# Minibinder design against a bacterial Fur family regulator

The binder covers a surface of a bacterial Fur family transcriptional regulator made of several helices and their adjoining loops, toward the target's N-terminal end. It is a 69-residue minibinder that meets this surface mainly with a four-stranded sheet. All structures and effects on binding described here come from computer modelling, with none measured at the bench.

Target sequence: MTLNNHPNKTRLDDLLARLRSAGHRITPQSLAIIKILAESREHPSVDQIYSRVHKDFPTTSLATVYNTLERLKEIGEVLELPRSSSGGSRYDGRNPHPHPHLVCTVCGAIEDLDIDLGPAAEEVAAKKGYADVHHRLEFYGVCPRCQRDERSK

Starting binder sequence: MFLKFVNYEGYEVAVRLDEEGDGYIILYDEETDKEEVFELEKEDIELFKKESMQEKIIKKYLKLFKELQ

A model of the two together, with the target as the first chain:
């Protein structure tokens, strides 16, 4: 059995190494932001990240959170998810590669999906002759909890 | 791996201890926008694992930080 516990190979380590190699300075507050993104399974919003970091560093600004997220987006290490009707953008720092999501249009809950578009994406590129084609796959609907709440109205 | 965040005397502090037995401390002063990263001495790494010693280690490196300013 191969141990997966490689020194300095956590997702947080990956993010820090990538930011440093891109010339970015790591302050304690930016490290706290990056840690939340590396470890959260909940696809946090800017406000949620801000609230958690602010507890440790009261001078944290929303601008600092936004700037940290933009730097991570620029180097391809965070995925910005669709805005819900009830809030701002959500972020996935654990898996920055495009992957399918299921979004509740009422409460904004986001779930990862394990669905493959299959040959359709490649067929589009071949049919139209485009190079470097990429796509996003997102599904929108009403989650079971919100369906129950709507029936109660 | 161990990561601790502290606001100490108005300075932002982050201490990281890695699994290879190394550690570092980041100190940042928002008022001056100055930051420094120090590699922790091996003795300080071991002491920092004890919660009662953490303030003493932070003060040691904060003193070094201030002397560089």

Each trial makes one or two swaps in the parent sequence, meaning the best design so far, and is compared with it.

## Trial 1: V13->I and D33->S

Swapping V13->I on strand 2 and D33->S on strand 4 is predicted to weaken binding. In the parent sequence, V13 only grazes target P28 and F57, while D33 forms a salt bridge with target R25. The variant cannot be placed reliably on the target. Serine lacks the charge for that bridge and isoleucine adds bulk, but either swap could be responsible. Neither is kept.

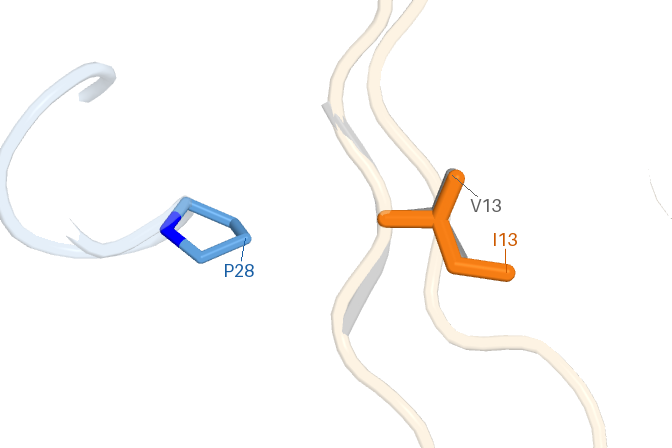
V13->I near target P28, with the variant laid onto the parent's pose; the old side chain is gray, the new one orange and the target blue. Dashes in these pictures mark polar contacts in a single prediction; the description keeps to bonds found in a majority of the models.

## Trial 2: E12->D

With E12->D on strand 2, predicted affinity increases greatly. The glutamate packs against target P28, Q29 and F57 and hydrogen-bonds to Q29, including its backbone. Aspartate retains the P28 and F57 packing and a hydrogen bond to Q29, giving up the backbone bond and the Q29 packing.

These losses do not explain the gain. Possibly the shorter acid fits the space better and has less flexibility to lose on binding. D12 joins the parent sequence.

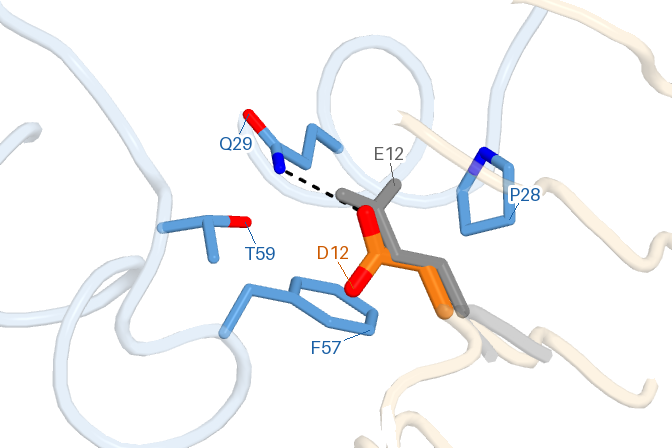
E12->D with target P28, Q29, F57 and T59.

## Trial 3: D18->Y and E20->S

Computed binding goes up with D18->Y on strand 2 and E20->S in the following loop. Neither acid has a steady partner in the parent sequence. Y18 packs against target H6 and hydrogen-bonds to target D13, while S20 just brushes H6. Elsewhere, binder R16 gains packing on target L12, binder D22 hydrogen-bonds to H6, and binder Y24 meets target L3.

Tyrosine offers a ring for the histidine and a hydroxyl for the aspartate, and shedding acids near D13 may ease repulsion. The swaps share the credit, and both are carried forward.

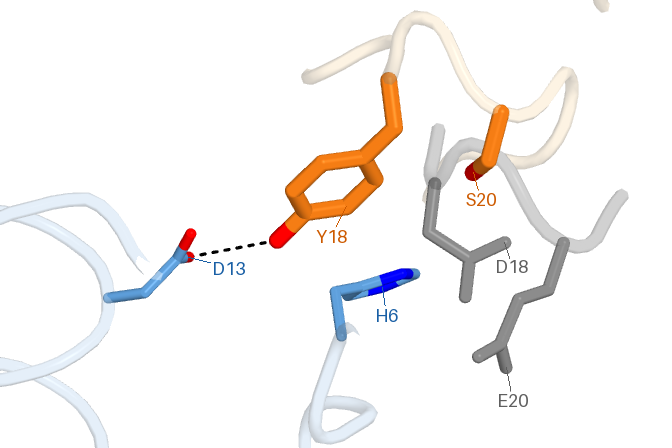
D18->Y and E20->S with target H6 and D13.

## Trial 4: E30->K

E30->K, in the loop between strands 3 and 4, is predicted to be harmless but brings no gain. Glutamate hydrogen-bonds to target T59, whereas lysine rests against it. Tolerance of a charge reversal suggests that this hydrogen bond contributes little, or that packing replaces it. E30 stays.

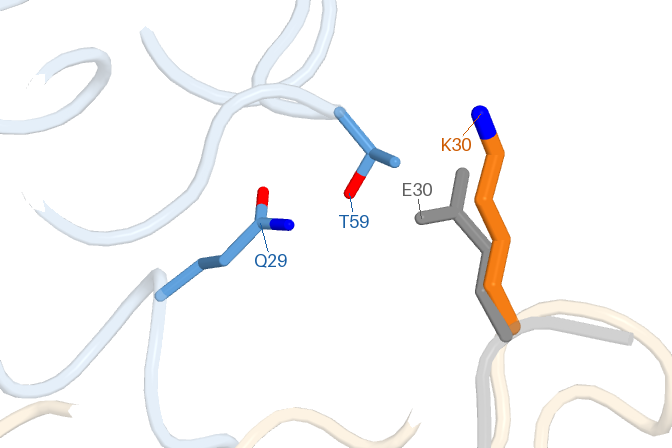
E30->K with target Q29 and T59.

## Trial 5: I26->W and V37->Y

The variant with I26->W on strand 3 and V37->Y on strand 4 is predicted to bind far more weakly. Binder I26 packs against target L3, T27 and P28, and binder V37 also lies against target L3. With aromatics in their place, no dependable binding arrangement emerges. Large rings may overfill an already close fit, though the trial cannot show which is at fault. Both are dropped.

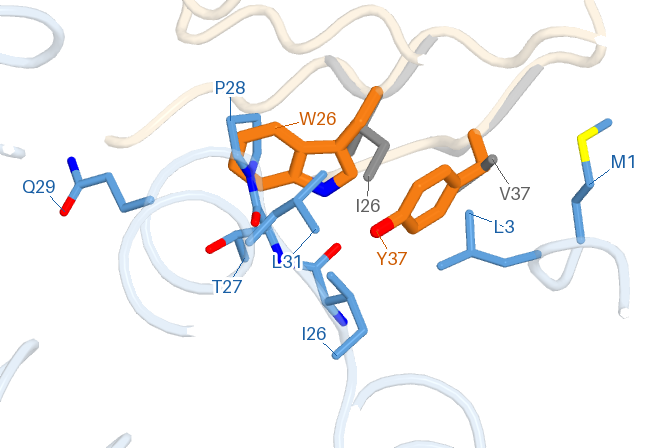
I26->W and V37->Y, laid onto the parent's pose, with target L3, T27, P28 and nearby residues.

## Trial 6: F5->I and R16->E

Predicted affinity decreases sharply with F5->I on strand 1 and R16->E on strand 2. F5 reaches target L31, A32, K35, D56 and F57, while isoleucine keeps only A32 and F57. R16 packs on target L12 and forms a salt bridge with target D13, but glutamate pairs with target R20 instead.

The binder shifts. Its M1 settles against target L12, D13 and L16, while its Y18 loses H6 and D13 and its D22 loses H6. Reduced packing and the reversed charge could each contribute. The parent sequence is unchanged.

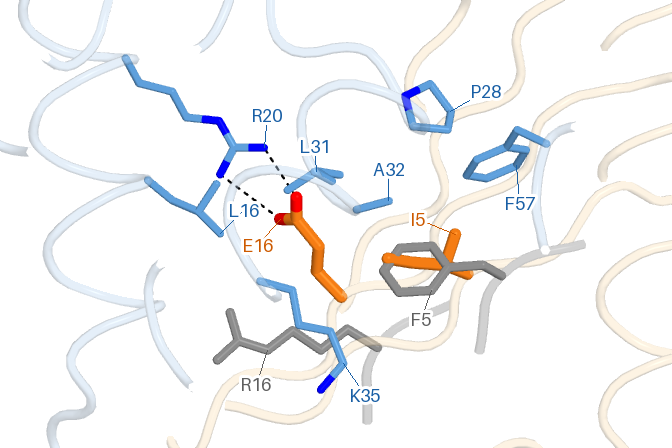
F5->I and R16->E with target R20, L31, A32, K35, F57 and nearby residues.

## Trial 7: F5->L

F5->L on strand 1 is predicted to be harmful. Leucine holds on to target A32, D56 and F57 but loses the phenylalanine's contacts with L31 and K35. New packing between binder Y18 and target D13 does not make up for this. Since leucine is also hydrophobic, the likely shortfall is in the reach and flat shape that a ring provides. F5 is retained.

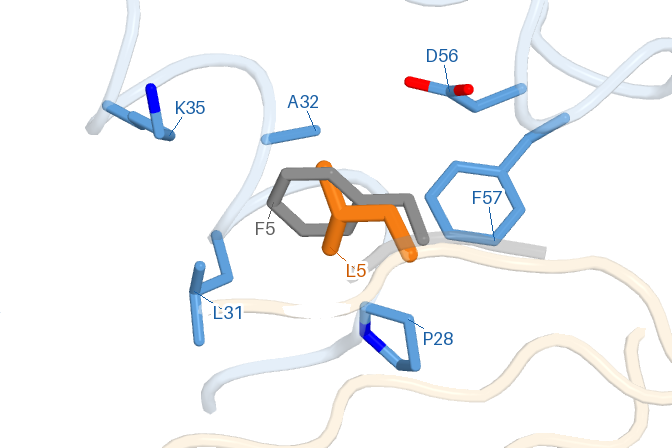
F5->L with target L31, A32, K35, D56 and F57.

## Trial 8: F38->Y

Computed binding is essentially unchanged by F38->Y on strand 4. Neither ring makes a lasting contact with the target, so the added hydroxyl appears to have nothing to engage. The parent sequence keeps F38.

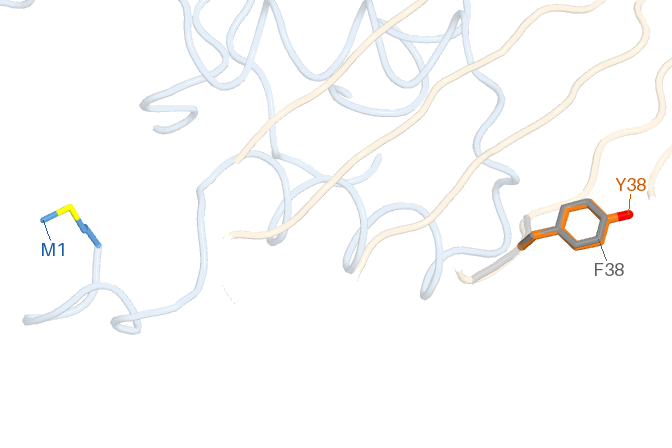
F38->Y with target M1.

## Trial 9: A14->E

A14->E on strand 2 is predicted to weaken binding severely. The alanine's methyl group sits against target P28, and with glutamate the complex has no trustworthy pose. A longer side chain probably lacks room here, and its charge would be costly to bury against a nonpolar proline ring. A14 remains.

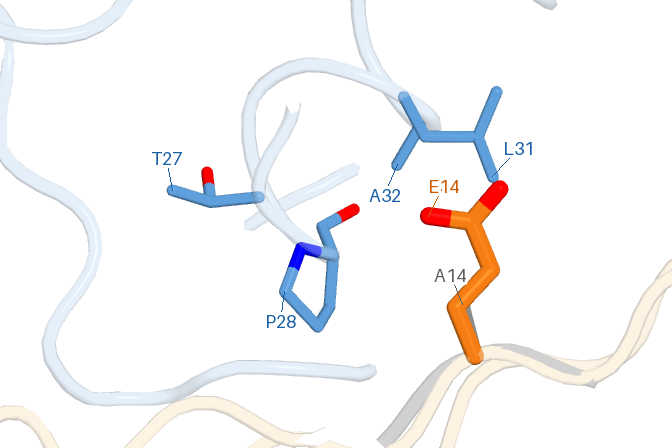
A14->E, laid onto the parent's pose, with target T27, P28, L31 and A32.

## Trial 10: E35->Q

E35->Q on strand 4 is predicted to strengthen binding. Glutamate packs against target R25 and forms a salt bridge with it. Glutamine gives up the bridge, keeps the packing, extends to target T27 and hydrogen-bonds to the backbone of target I26. Binder N7 also gains a backbone-to-backbone hydrogen bond with target D56, while binder R16 loses its packing on L12 and binder Y18 its bond to D13.

A neutral side chain may settle against this loop more easily, especially as binder D33 already supplies an acid for R25. Q35 enters the parent sequence.

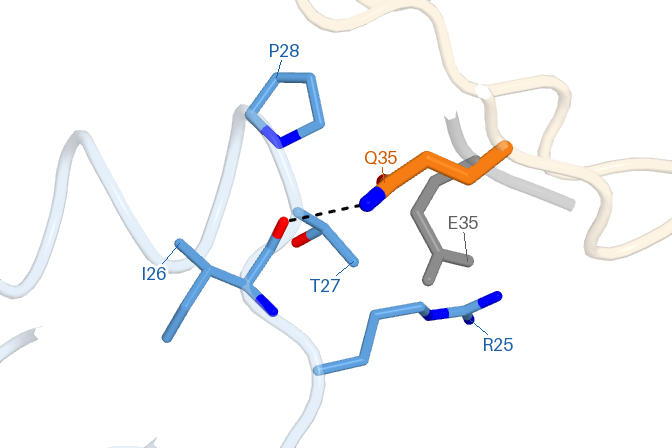
E35->Q with target R25, I26, T27 and P28.

## Trial 11: D33->N and E39->Q

Together, D33->N and E39->Q on strand 4 leave predicted affinity about level. Asparagine preserves D33's backbone-mediated hydrogen bond with target R25 and replaces the salt bridge with a neutral hydrogen bond. E39 hardly reaches target T2, whereas glutamine packs on it and bonds to its backbone. Binder Y28 also gains packing on R25.

The charge at position 33 therefore seems dispensable in this setting, although the new contacts could be masking a loss. Neither swap is adopted.

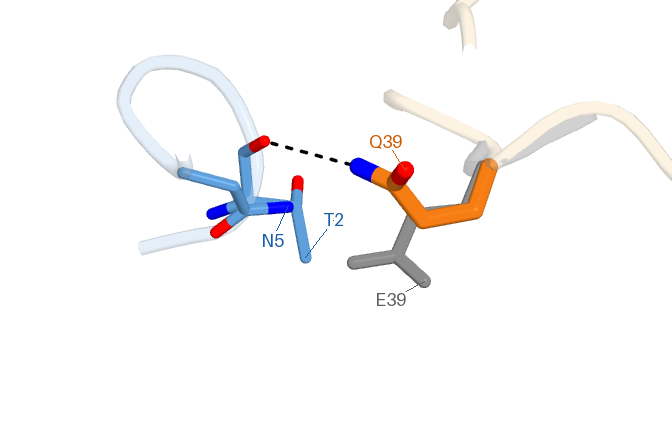
E39->Q with target T2 and N5.

## Trial 12: D33->W

Computed binding goes down steeply with D33->W on strand 4. Aspartate engages target R25 through both a salt bridge and a backbone hydrogen bond, while the tryptophan variant yields no convincing complex. Because asparagine is tolerated in trial 11, bulk and the loss of a compact polar partner for R25 are likelier causes than charge alone. D33 stays.

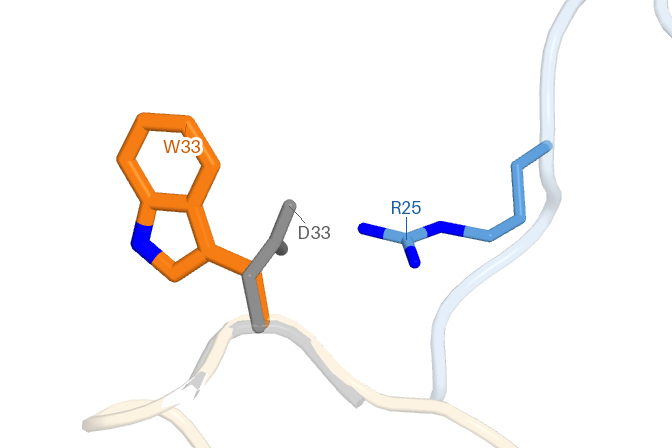
D33->W, laid onto the parent's pose, with target R25.

## Trial 13: Q35->L

Q35->L on strand 4 makes no appreciable difference to computed binding. Leucine packs against target R25 and T27 as glutamine does, but its side chain cannot hydrogen-bond to the backbone of target I26. This suggests that the gain in trial 10 owes more to uncharged packing than to that bond. The parent sequence keeps Q35.

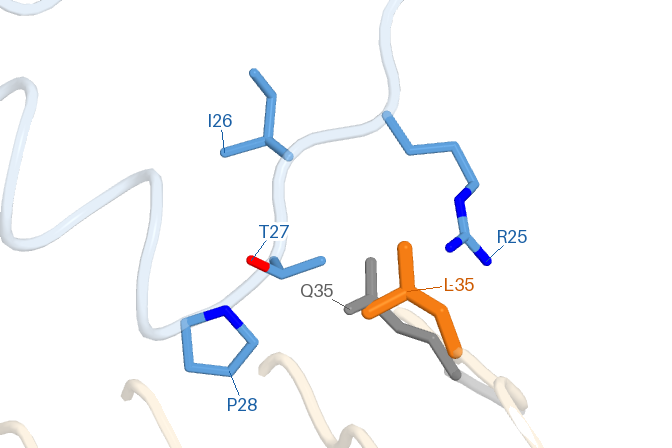
Q35->L with target R25, I26, T27 and P28.

## Trial 14: F5->I

On its own, F5->I on strand 1 is predicted to be very harmful. Isoleucine touches target A32, D56 and F57 but loses L31 and K35, and the backbone bond between binder N7 and target D56 disappears. Binder M1, R16 and Y18 pick up contacts with target T10, L12 and D13 respectively, without compensating.

This swap could thus account for trial 6 even without R16->E. Isoleucine fares worse than leucine did on an earlier parent, perhaps because it branches closer to the backbone. It is not kept.

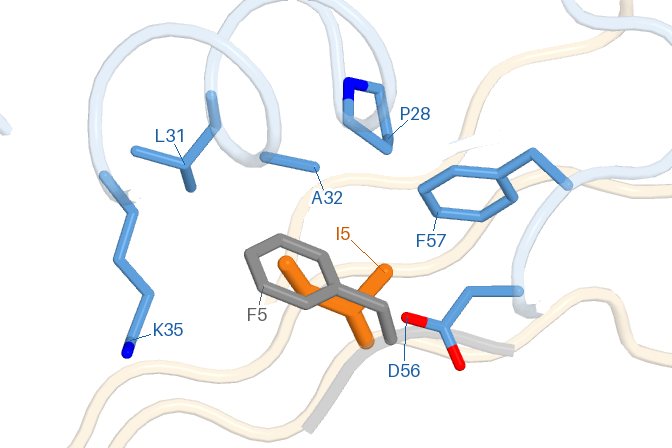
F5->I with target L31, A32, K35, D56 and F57.

## Trial 15: L3->K and Y18->I

Combining L3->K on strand 1 with Y18->I on strand 2 makes predicted affinity decrease drastically. Binder L3 packs against target L31 and K35, and binder Y18 against target H6. The variant's position on the target is too uncertain to read contacts from. Lysine would bring a positive charge near K35, and isoleucine would remove the ring beside H6, but their effects cannot be separated. Both are discarded.

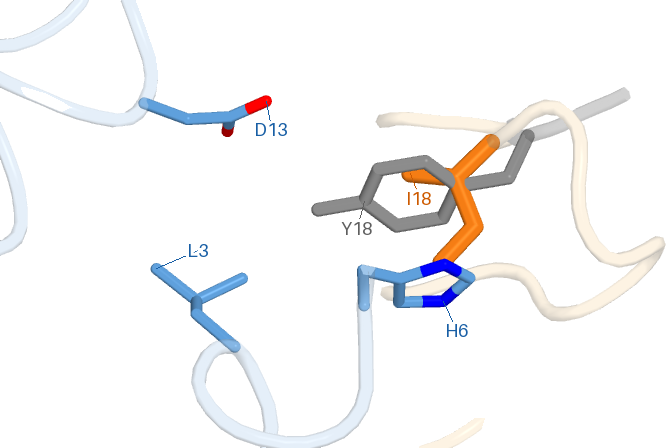
Y18->I, laid onto the parent's pose, with target L3, H6 and D13.

## Trial 16: F5->R

With F5->R on strand 1, the design is predicted to bind much more weakly. The ring's packing against target L31, A32, K35, D56 and F57 gives way to a prediction with no settled pose. Arginine is long enough, but probably too flexible and charged for this largely nonpolar patch, even with D56 nearby. F5 is kept.

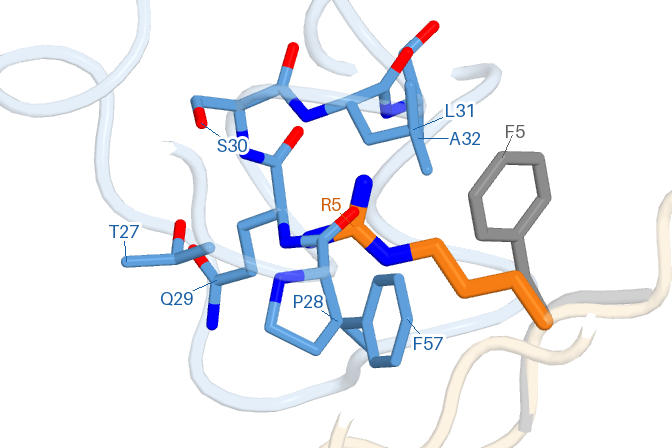
F5->R, laid onto the parent's pose, with target P28, L31, A32, F57 and nearby residues.

## Resulting design

The best design comes from trial 10 and carries E12->D, D18->Y, E20->S and E35->Q. It is predicted to bind far more tightly than the starting binder, and its interface is modelled with confidence.

Final binder sequence: MFLKFVNYEGYDVAVRLYESGDGYIILYDEETDKQEVFELEKEDIELFKKESMQEKIIKKYLKLFKELQ

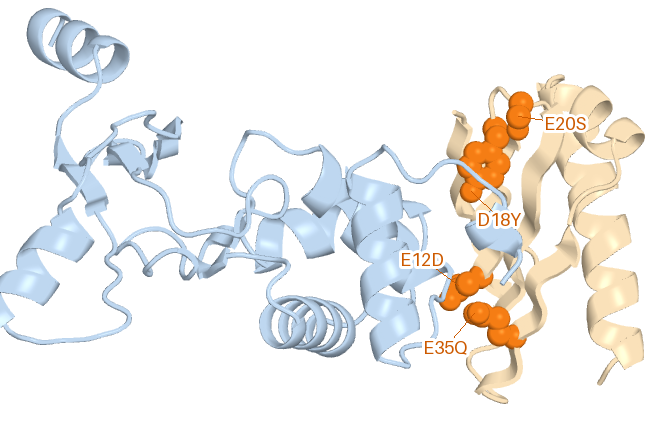
The whole final complex, with the target pale blue, the binder pale orange and the side chains that differ from the start as orange spheres.

## What this target wants from a binder

The predictions favor a close hydrophobic fit around target P28, L31, A32 and F57. Binder F5 outperforms leucine, isoleucine and arginine, with binder L3 packing alongside it. Against P28, they favor a small A14, accompanied by binder I26 and Y28. At position 12, beside target Q29, the short aspartate is strongly preferred to glutamate.

Near target R25, the models favor a compact polar residue at binder position 33, aspartate or possibly asparagine, and an uncharged glutamine or leucine at 35. Toward target H6 and D13, they favor Y18 with S20, supported only as a pair, and binder R16 supplies a salt bridge to D13. Positions 30 and 38 tolerate the swaps tried.

The predictions argue against replacing the ring at 5, putting a long acid at 14 or placing tryptophan at 33. They also disfavor V13->I with D33->S, I26->W with V37->Y, and L3->K with Y18->I, though the individual costs within those pairs remain unknown.